The target is a polymerase beta nucleotidyltransferase domain-containing protein from Butyrivibrio.

Target sequence: MMIATKYSIKEIKDMVRSLVEKYSADGAVIFGSYARGDATEDSDIDVMIIGGQYFDPTDVFCIADELYDISGKQVDVYEEREIDRNSEFFRNILKDGVKV

Starting antibody Fv, numbered sequentially along each chain: VH: QVQLQQSGAELMKPGASVKISCKATGYTVTSYFMEWVKQRPGHGLEWIGEILPYSGRTHYNEKFKGKATFTADKSSNTAYMQLSSLTSEDSAVYYCARGGFSLFSGIAYWGQGTSVTVSS VL: DIKMTQSPSSMYASLGERVTITCKASQDIFNLLNWFQQKPGKSPKTLIYRASNLADGVPSRFSGSGSGQDYSLTISSLEYEDMGIYYCLQNLSYPLTFGSGTKLEIK

Folding the sequences together gives this model.
């Protein structure tokens, strides 16, 4: 049984960092409420993976599943090449994001 | 060491098409956007567009839609740009260039350039 | 389209002088800005990526700074080999756009 939990940004970064290393990605950016500092116990974890040369883009699904298992939170995981570069969504990631 | 080797200079007649090649060594072409850039005297550098060879996804500067077409051959590690319906405005040096490992790294490596001259 | 306004368009400077070239973007580009050097007859060479990061093999006299819409390239002490044309590029959004270039000549 999962208990609603509000993580610190450091805890989120540590979880994400371990997955970046496991899946050979170049890095990640946390965005959304955790990055803005206004997360609640019900907040999702939002992550953009910086995949790089050795990253298999289909591994975003594995990362999302593992992050859900570790955190007990709903997660949204994207790889940077999936994101529309001209979108407001991408600009918000750049504005608010916290590098892992 | 990453290197981008472009095909040689071209002298073309108006209305013809030309295909410029850009062979990558030192990395696998599929994982990075390949950028294409035009340089004319007095006009500086113009971004033509890009291709991600992994998926075949392209983005074109609207100015060059219908003029330029990008392709890539994964087996030869080579990207291509075809220019169609050539006019004197197309006389320029054309560069291929590769971005870094992510959007945050920008354009890292440049080919040597291919001069295209369209005769009158 | 994001417009990059580069200045000056050309300049003369003396050996050992500190040189600054600027680019202004028409909107915030979040430090997604490159600087390139093009020597006569050569292809461009990347000097700076992500506004302030020195590319491999580039002399330390080159530096980049700025944020938001306003960015600068600085050469701390000009050398003869630095003559050429300098360009900025924003790589935030499509179409990618270059500044118009700064021709640097040594007097």
């Amino acid at each position: 049984m999962m208990i609603a939990t509000k993580y610190s940004i450091k805890e989120i970064k540590d979880m994400v960092r371990s997955l970046v290393e496991k899946y050979s990605a170049d890095g990640a950016v946390i965005f959304g409420s955790y990055a803005r500092g206004d997360a609640t116990e019900d907040s999702d974890i939002d992550v953009m993976i910086i995949g790089g040369q050795y990253f298999d883009p289909t591994d975003v699904f594995c990362i999302a599943d593992e992050l859900y298992d570790i955190s007990g939170k709903q997660v949204d995981v994207y790889e940077e090449r999936e994101i529309d570069r001209n979108s407001e969504f991408f600009r918000n990631i750049l504005k608010d994001g916290v590098k892992v | 060491q990453v290197q981008l080797q472009q095909s040689g200079a071209e002298l073309m007649k108006p209305g013809a098409s030309v295909k410029i090649s850009c062979k990558a060594t030192g990395y696998t072409v599929t994982s990075y956007f390949m950028e294409w850039v035009k340089q004319r005297p007095g006009h500086g550098l113009e971004w033509i567009g890009e291709i991600l060879p992994y998926s075949g996804r392209t983005h074109y500067n609207e100015k060059f839609k219908g003029k330029a077409t990008f392709t890539a051959d994964k087996s030869s590690n080579t990207a291509y740009m075809q220019l169609s319906s050539l006019t004197s405005e197309d006389s320029a040096v054309y560069y291929c260039a590769r971005g870094g490992f992510s959007l945050f790294s920008g354009i890292a490596y440049w080919g040597q350039g291919t001069s295209v001259t369209v005769s009158s | 389209d994001i417009k990059m306004t580069q200045s000056p368009s050309s300049m003369y400077a003396s050996l050992g002088e500190r040189v600054t070239i600027t680019c202004k973007a028409s909107q915030d580009i979040f430090n997604l800005l490159n600087w390139f050097q093009q020597k006569p007859g050569k292809s461009p060479k990347t000097l700076i990526y992500r506004a302030s990061n020195l590319a491999d093999g580039v002399p330390s006299r080159f530096s980049g700074s700025g944020s938001g819409q306003d960015y600068s390239l600085t050469i701390s002490s000009l050398e003869y080999e630095d003559m050429g044309i300098y360009y900025c590029l924003q790589n935030l959004s499509y179409p990618l756009t270059f500044g118009s270039g700064t021709k640097l000549e040594i007097k």

All structures and binding effects described here are model predictions, and experiments might show otherwise.

The first design combines VH R57E with VL S93D and underperforms the starting Fv by a wide margin in silico. In the parent, VH Arg57 hydrogen-bonds to the backbone of target Arg81, while VL Ser93 only grazes target Arg85, Asn86 and Arg91. Glutamate cannot donate arginine's hydrogen bond, which may matter, but the variant has no reliable pose and the edits cannot be separated.

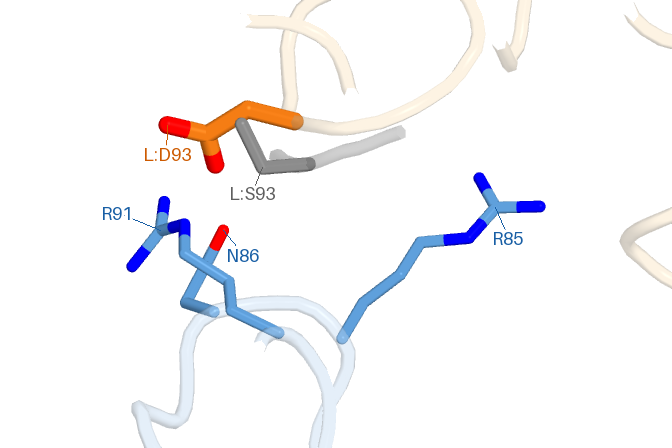
VL S93D beside target Arg85, Asn86 and Arg91, with the old side chain in gray, the new one in orange and target residues in blue. Here and below, any dashes link polar atoms that lie close in one sampled model; only those that persist from model to model count as bonds in the text.

With VH L103P, computed binding falls sharply. Leu103, in CDR-H3, rests against target Arg85 and hydrogen-bonds through its backbone to target Glu80. Proline lacks an amide hydrogen and restricts the loop, so it plausibly disrupts this arrangement, although its pose is too uncertain to confirm that.

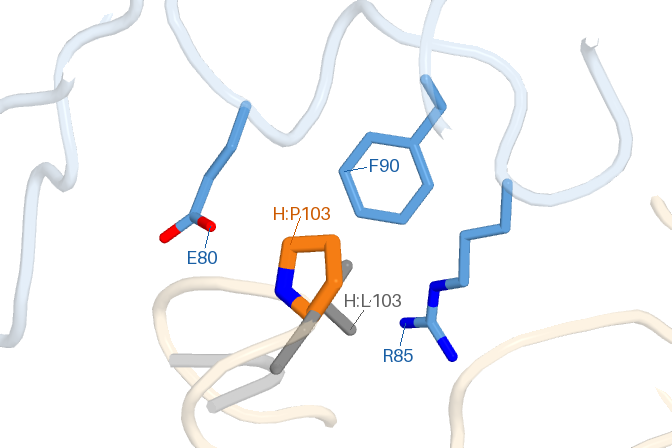
VH L103P near target Glu80, Arg85 and Phe90.

The neighbouring edit, VH S102A, underperforms in silico. Ser102 makes only glancing contact with target Ile50 and Glu80, and the alanine variant cannot be placed with confidence. Removing the hydroxyl may affect the loop itself, but the contacts offer no explanation.

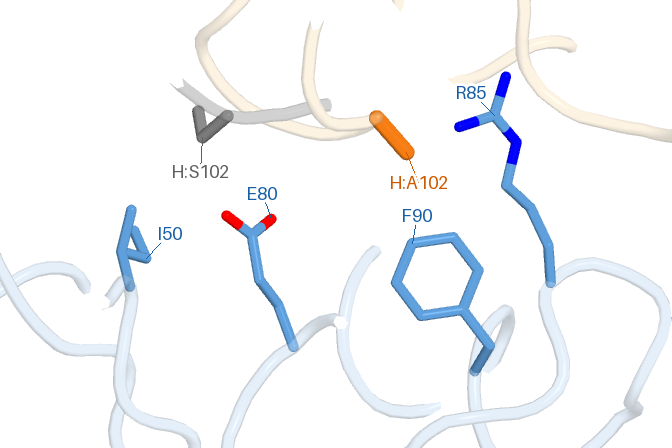
VH S102A, laid onto the parent's pose, near target Ile50, Glu80, Arg85 and Phe90.

Together, VL S93Q and Y94H raise computed binding, and this design becomes the parent. Gln93, in CDR-L3, reaches far enough to hydrogen-bond to target Arg91, which serine hardly touched. His94 keeps tyrosine's packing on target Arg85 and its backbone hydrogen bond to Asn86, while packing against Asn86 is lost, as is that of VL Leu92 on target Phe90. The new bond may contribute, but the gain belongs to the pair.

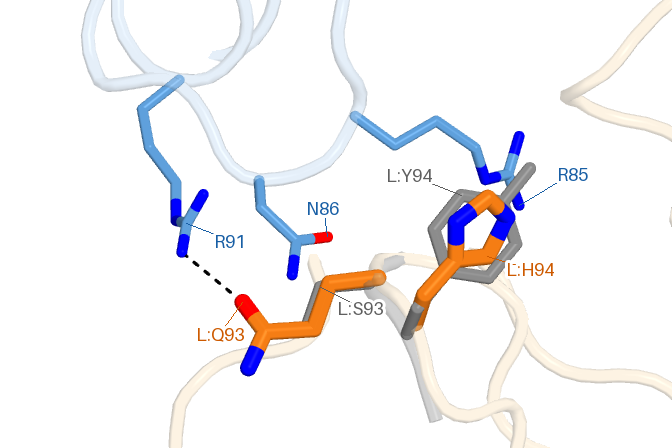
VL S93Q and Y94H beside target Arg85, Asn86 and Arg91.

VH S102Y leaves computed binding essentially unchanged, so the parent stays. Tyr102 lies against target Ile50 and forms a backbone hydrogen bond to Glu80, and VH Phe101 gains contact with target Arg81. However, VH Leu103 loses its packing on target Arg85, which may offset these additions.

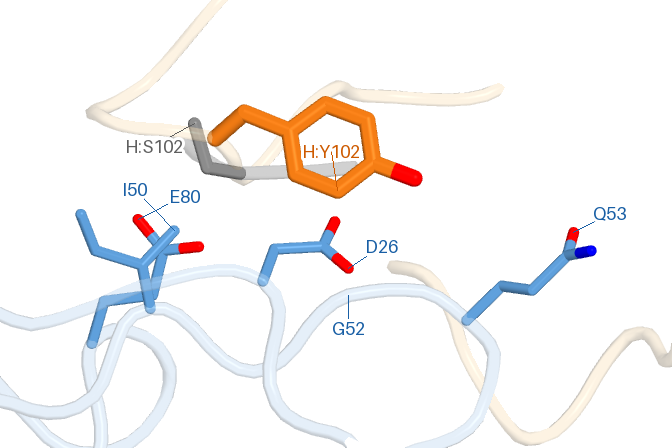
VH S102Y near target Ile50, Gln53 and Glu80.

A design carrying VH F101E and L103N matches the parent in silico and is not retained. Glu101 gives up phenylalanine's packing on target Gln53 and sits near the like-charged target Asp26. Asn103 preserves the packing and backbone hydrogen bond with target Glu80 but loses Arg85 and Phe90. A new hydrogen bond from VH Arg57 to the backbone of target Glu82 may compensate.

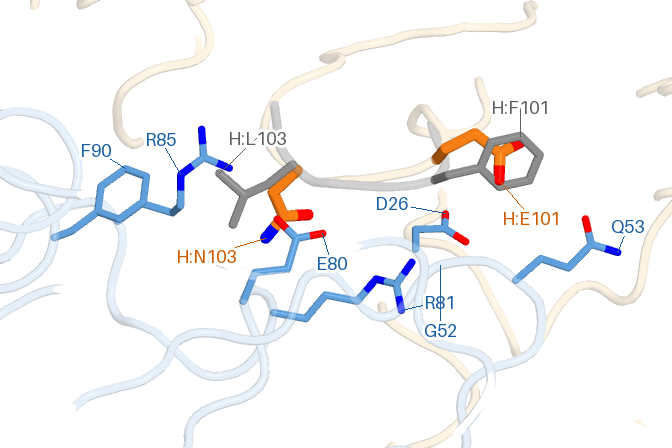
VH F101E and L103N near target Asp26, Gln53, Glu80, Arg85 and Phe90.

Computed binding holds steady with VL F30Y, and the parent is kept. Phe30, in CDR-L1, leans on Leu94 and Lys95 of a target helix, whereas tyrosine retains only Leu94. VH Phe104 also slips off target Ile50, suggesting that these peripheral contacts can be spared.

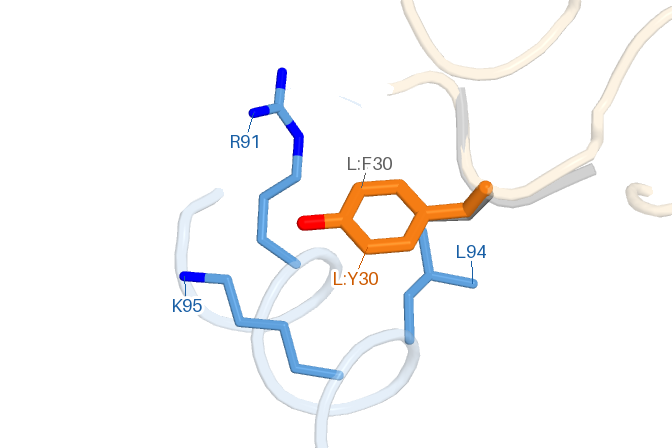
VL F30Y beside target Arg91, Leu94 and Lys95.

Pairing VH F101K with L103M outperforms the parent in silico, and both edits are carried forward. Lys101 leaves target Gln53 and merely brushes Ile50 and Glu80. Met103 keeps leucine's contacts with target Glu80, Arg85 and Phe90, adding packing on Ile83 and a backbone hydrogen bond to Arg85. Its flexible, unbranched side chain may fit this largely nonpolar site better, though neither edit is tested alone. Elsewhere, VL Leu32 and Leu92 settle onto target Phe90, VL Arg50 is no longer close to the like-charged target Lys99, and VH Phe104 loses target Ile50.

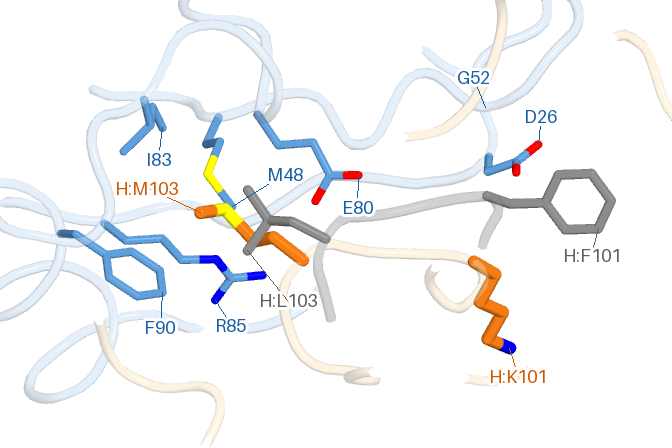
VH F101K and L103M near target Met48, Glu80, Ile83, Arg85 and Phe90.

VH L52M with VL L92Y performs on a par with the parent in silico, and neither edit is kept. Met52 packs against target Arg81 as leucine did. Tyr92 stays on target Phe90 but exchanges Arg91 for Leu94, and VL Gln93 loses its hydrogen bond to target Arg91. That bond therefore seems dispensable in this setting.

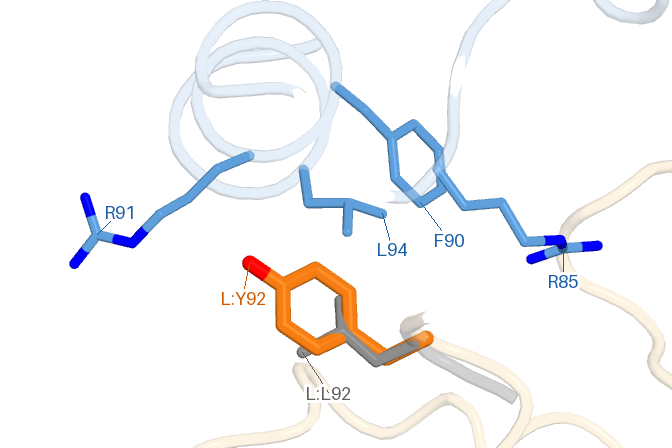
VL L92Y beside target Arg85, Phe90, Arg91 and Leu94.

Computed binding goes down with VH F33E. Phe33, in CDR-H1, packs against target Arg81, and glutamate replaces this contact with a salt bridge. Although VH Pro53 gains packing on that arginine, VH Ser31 and Arg57 lose their hydrogen bonds to it and VH Leu52 loses its packing. VL Arg50 also returns to the vicinity of target Lys99. The charge pair apparently cannot repay the disruption around it.

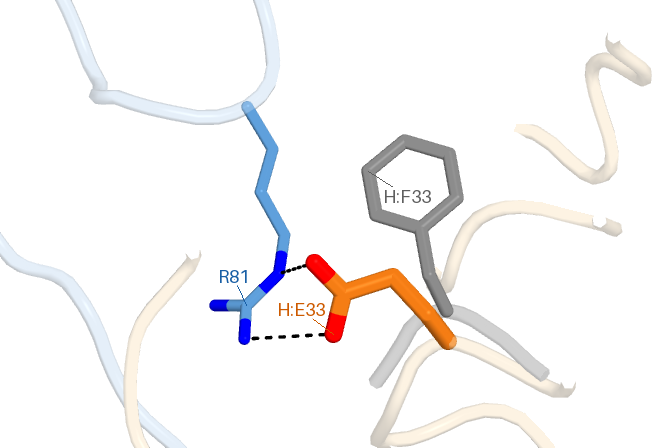
VH F33E beside target Arg81.

VH S102D outperforms the parent in silico and replaces it. In this background Ser102 already packs against Ile50, on a target strand, and aspartate does the same. The contacts do not explain the gain, particularly with the acidic target Glu80 nearby. An effect on the shape of CDR-H3 is possible.

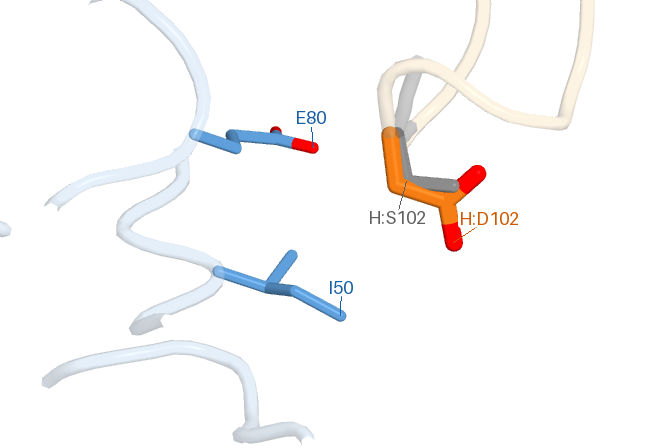
VH S102D near target Ile50 and Glu80.

The combination of VL L92Q and L96F makes no appreciable difference to computed binding and is set aside. Position 92 shifts from target Arg91 to Leu94, and Phe96 reaches target Arg85, where leucine had no steady contact. VL Gln93 gains packing on target Asn86 while VH Met103 loses target Ile83, so the changes may roughly cancel.

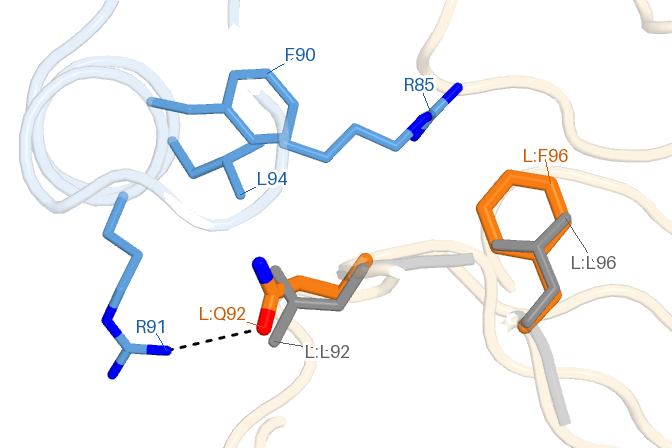
VL L92Q and L96F near target Arg85, Phe90, Arg91 and Leu94.

With VH Y32Q, the design underperforms in silico. Tyr32 packs against Gln53 in a target loop, but glutamine makes no lasting contact. VH Ser31 also loses its packing on target Gln53, and VH Asp102 comes off target Ile50, suggesting that the ring supports this whole edge of the interface.

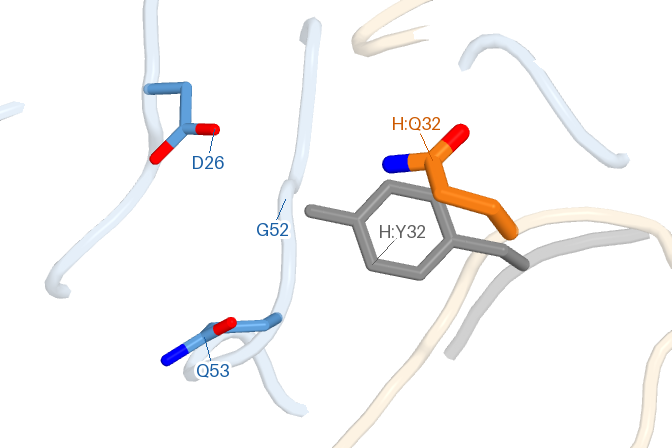
VH Y32Q near target Asp26, Gly52 and Gln53.

VL L32Y and Q93T together send computed binding steeply down. Leu32 touches both Phe90 and Leu94 of the target, while the bulkier tyrosine keeps only Leu94. The shorter Thr93 loses the hydrogen bond to target Arg91. Packing also disappears between VH Met103 and target Ile83, VL Phe30 and target Leu94, and VL Leu92 and target Arg91. Since the Arg91 bond was lost earlier without penalty, this wider loosening is a likelier cause, though neither edit is isolated.

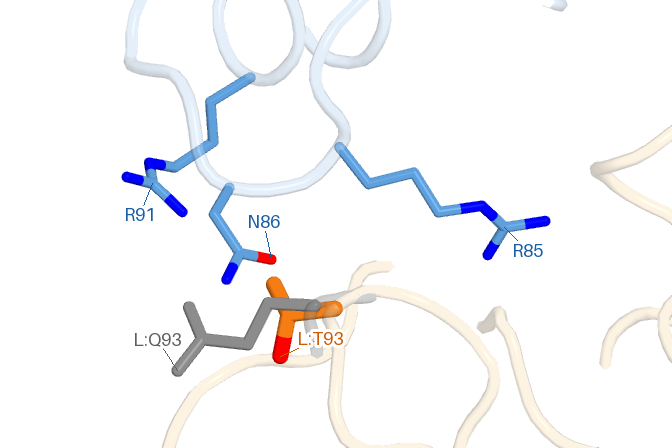
VL Q93T beside target Arg85, Asn86 and Arg91.

A design with VH Y27Q and D102K heavily underperforms the parent in silico. Gln27 packs against and hydrogen-bonds to target Gln53, which tyrosine only skimmed, whereas Lys102 loses aspartate's hold on target Ile50. VH Ser31 trades its contacts with target Gln53 for a hydrogen bond to the Gly52 backbone, and VL Leu92 gains a backbone bond to target Arg85. VH Met103 picks up target Ile50 but loses its backbone bond to Glu80. Displacement of CDR-H3 may outweigh the new contacts, although either edit could be responsible.

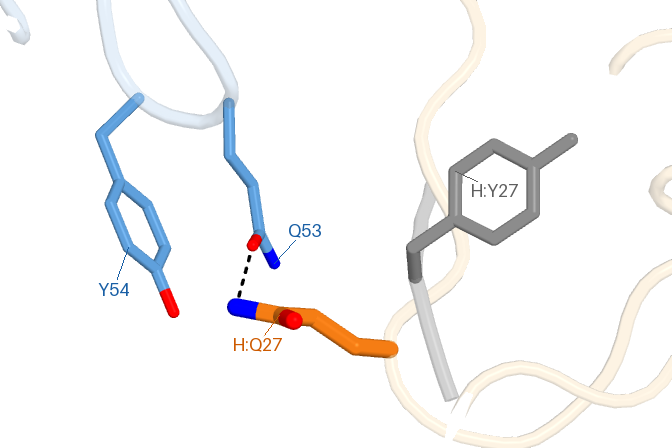
VH Y27Q beside target Gln53 and Tyr54.

The best design overall carries VH F101K, S102D and L103M with VL S93Q and Y94H. It far outperforms the starting Fv in silico, and its interface is predicted with confidence.

Its sequence is: VH: QVQLQQSGAELMKPGASVKISCKATGYTVTSYFMEWVKQRPGHGLEWIGEILPYSGRTHYNEKFKGKATFTADKSSNTAYMQLSSLTSEDSAVYYCARGGKDMFSGIAYWGQGTSVTVSS VL: DIKMTQSPSSMYASLGERVTITCKASQDIFNLLNWFQQKPGKSPKTLIYRASNLADGVPSRFSGSGSGQDYSLTISSLEYEDMGIYYCLQNLQHPLTFGSGTKLEIK

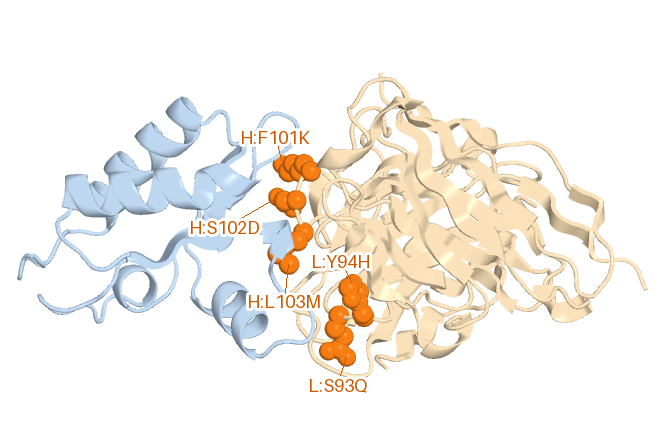
The final complex, with the target in pale blue, the binder in pale orange and side chains that differ from the start as orange spheres.

Against this target, the predictions favor nonpolar side chains over target Met48, Ile83, Phe90 and Leu94, supplied by VH Met103 and Phe104 and VL Phe30 and Leu32. They also favor backbone hydrogen bonds from VH 103 to target Glu80 and Arg85, and from VL Asn91 and His94 to target Arg85 and Asn86. Target Arg81 is best served by packing from VH Phe33, Leu52 and Tyr54 with hydrogen bonds from VH Ser31 and Arg57, and target Gln53 by the ring of VH Tyr32. Aspartate is the preferred residue tried at VH 102, and glutamine at VL 93 is favored in combination with His94. VH 101 and VL 92 appear more tolerant.

The predictions disfavor proline at VH 103, alanine at VH 102 and the polar replacements tried for the rings at VH 32 and 33. The pairs VH R57E with VL S93D, VL L32Y with Q93T, and VH Y27Q with D102K are also best avoided. A new salt bridge or hydrogen bond is unlikely to improve computed binding if it unsettles the contacts around it.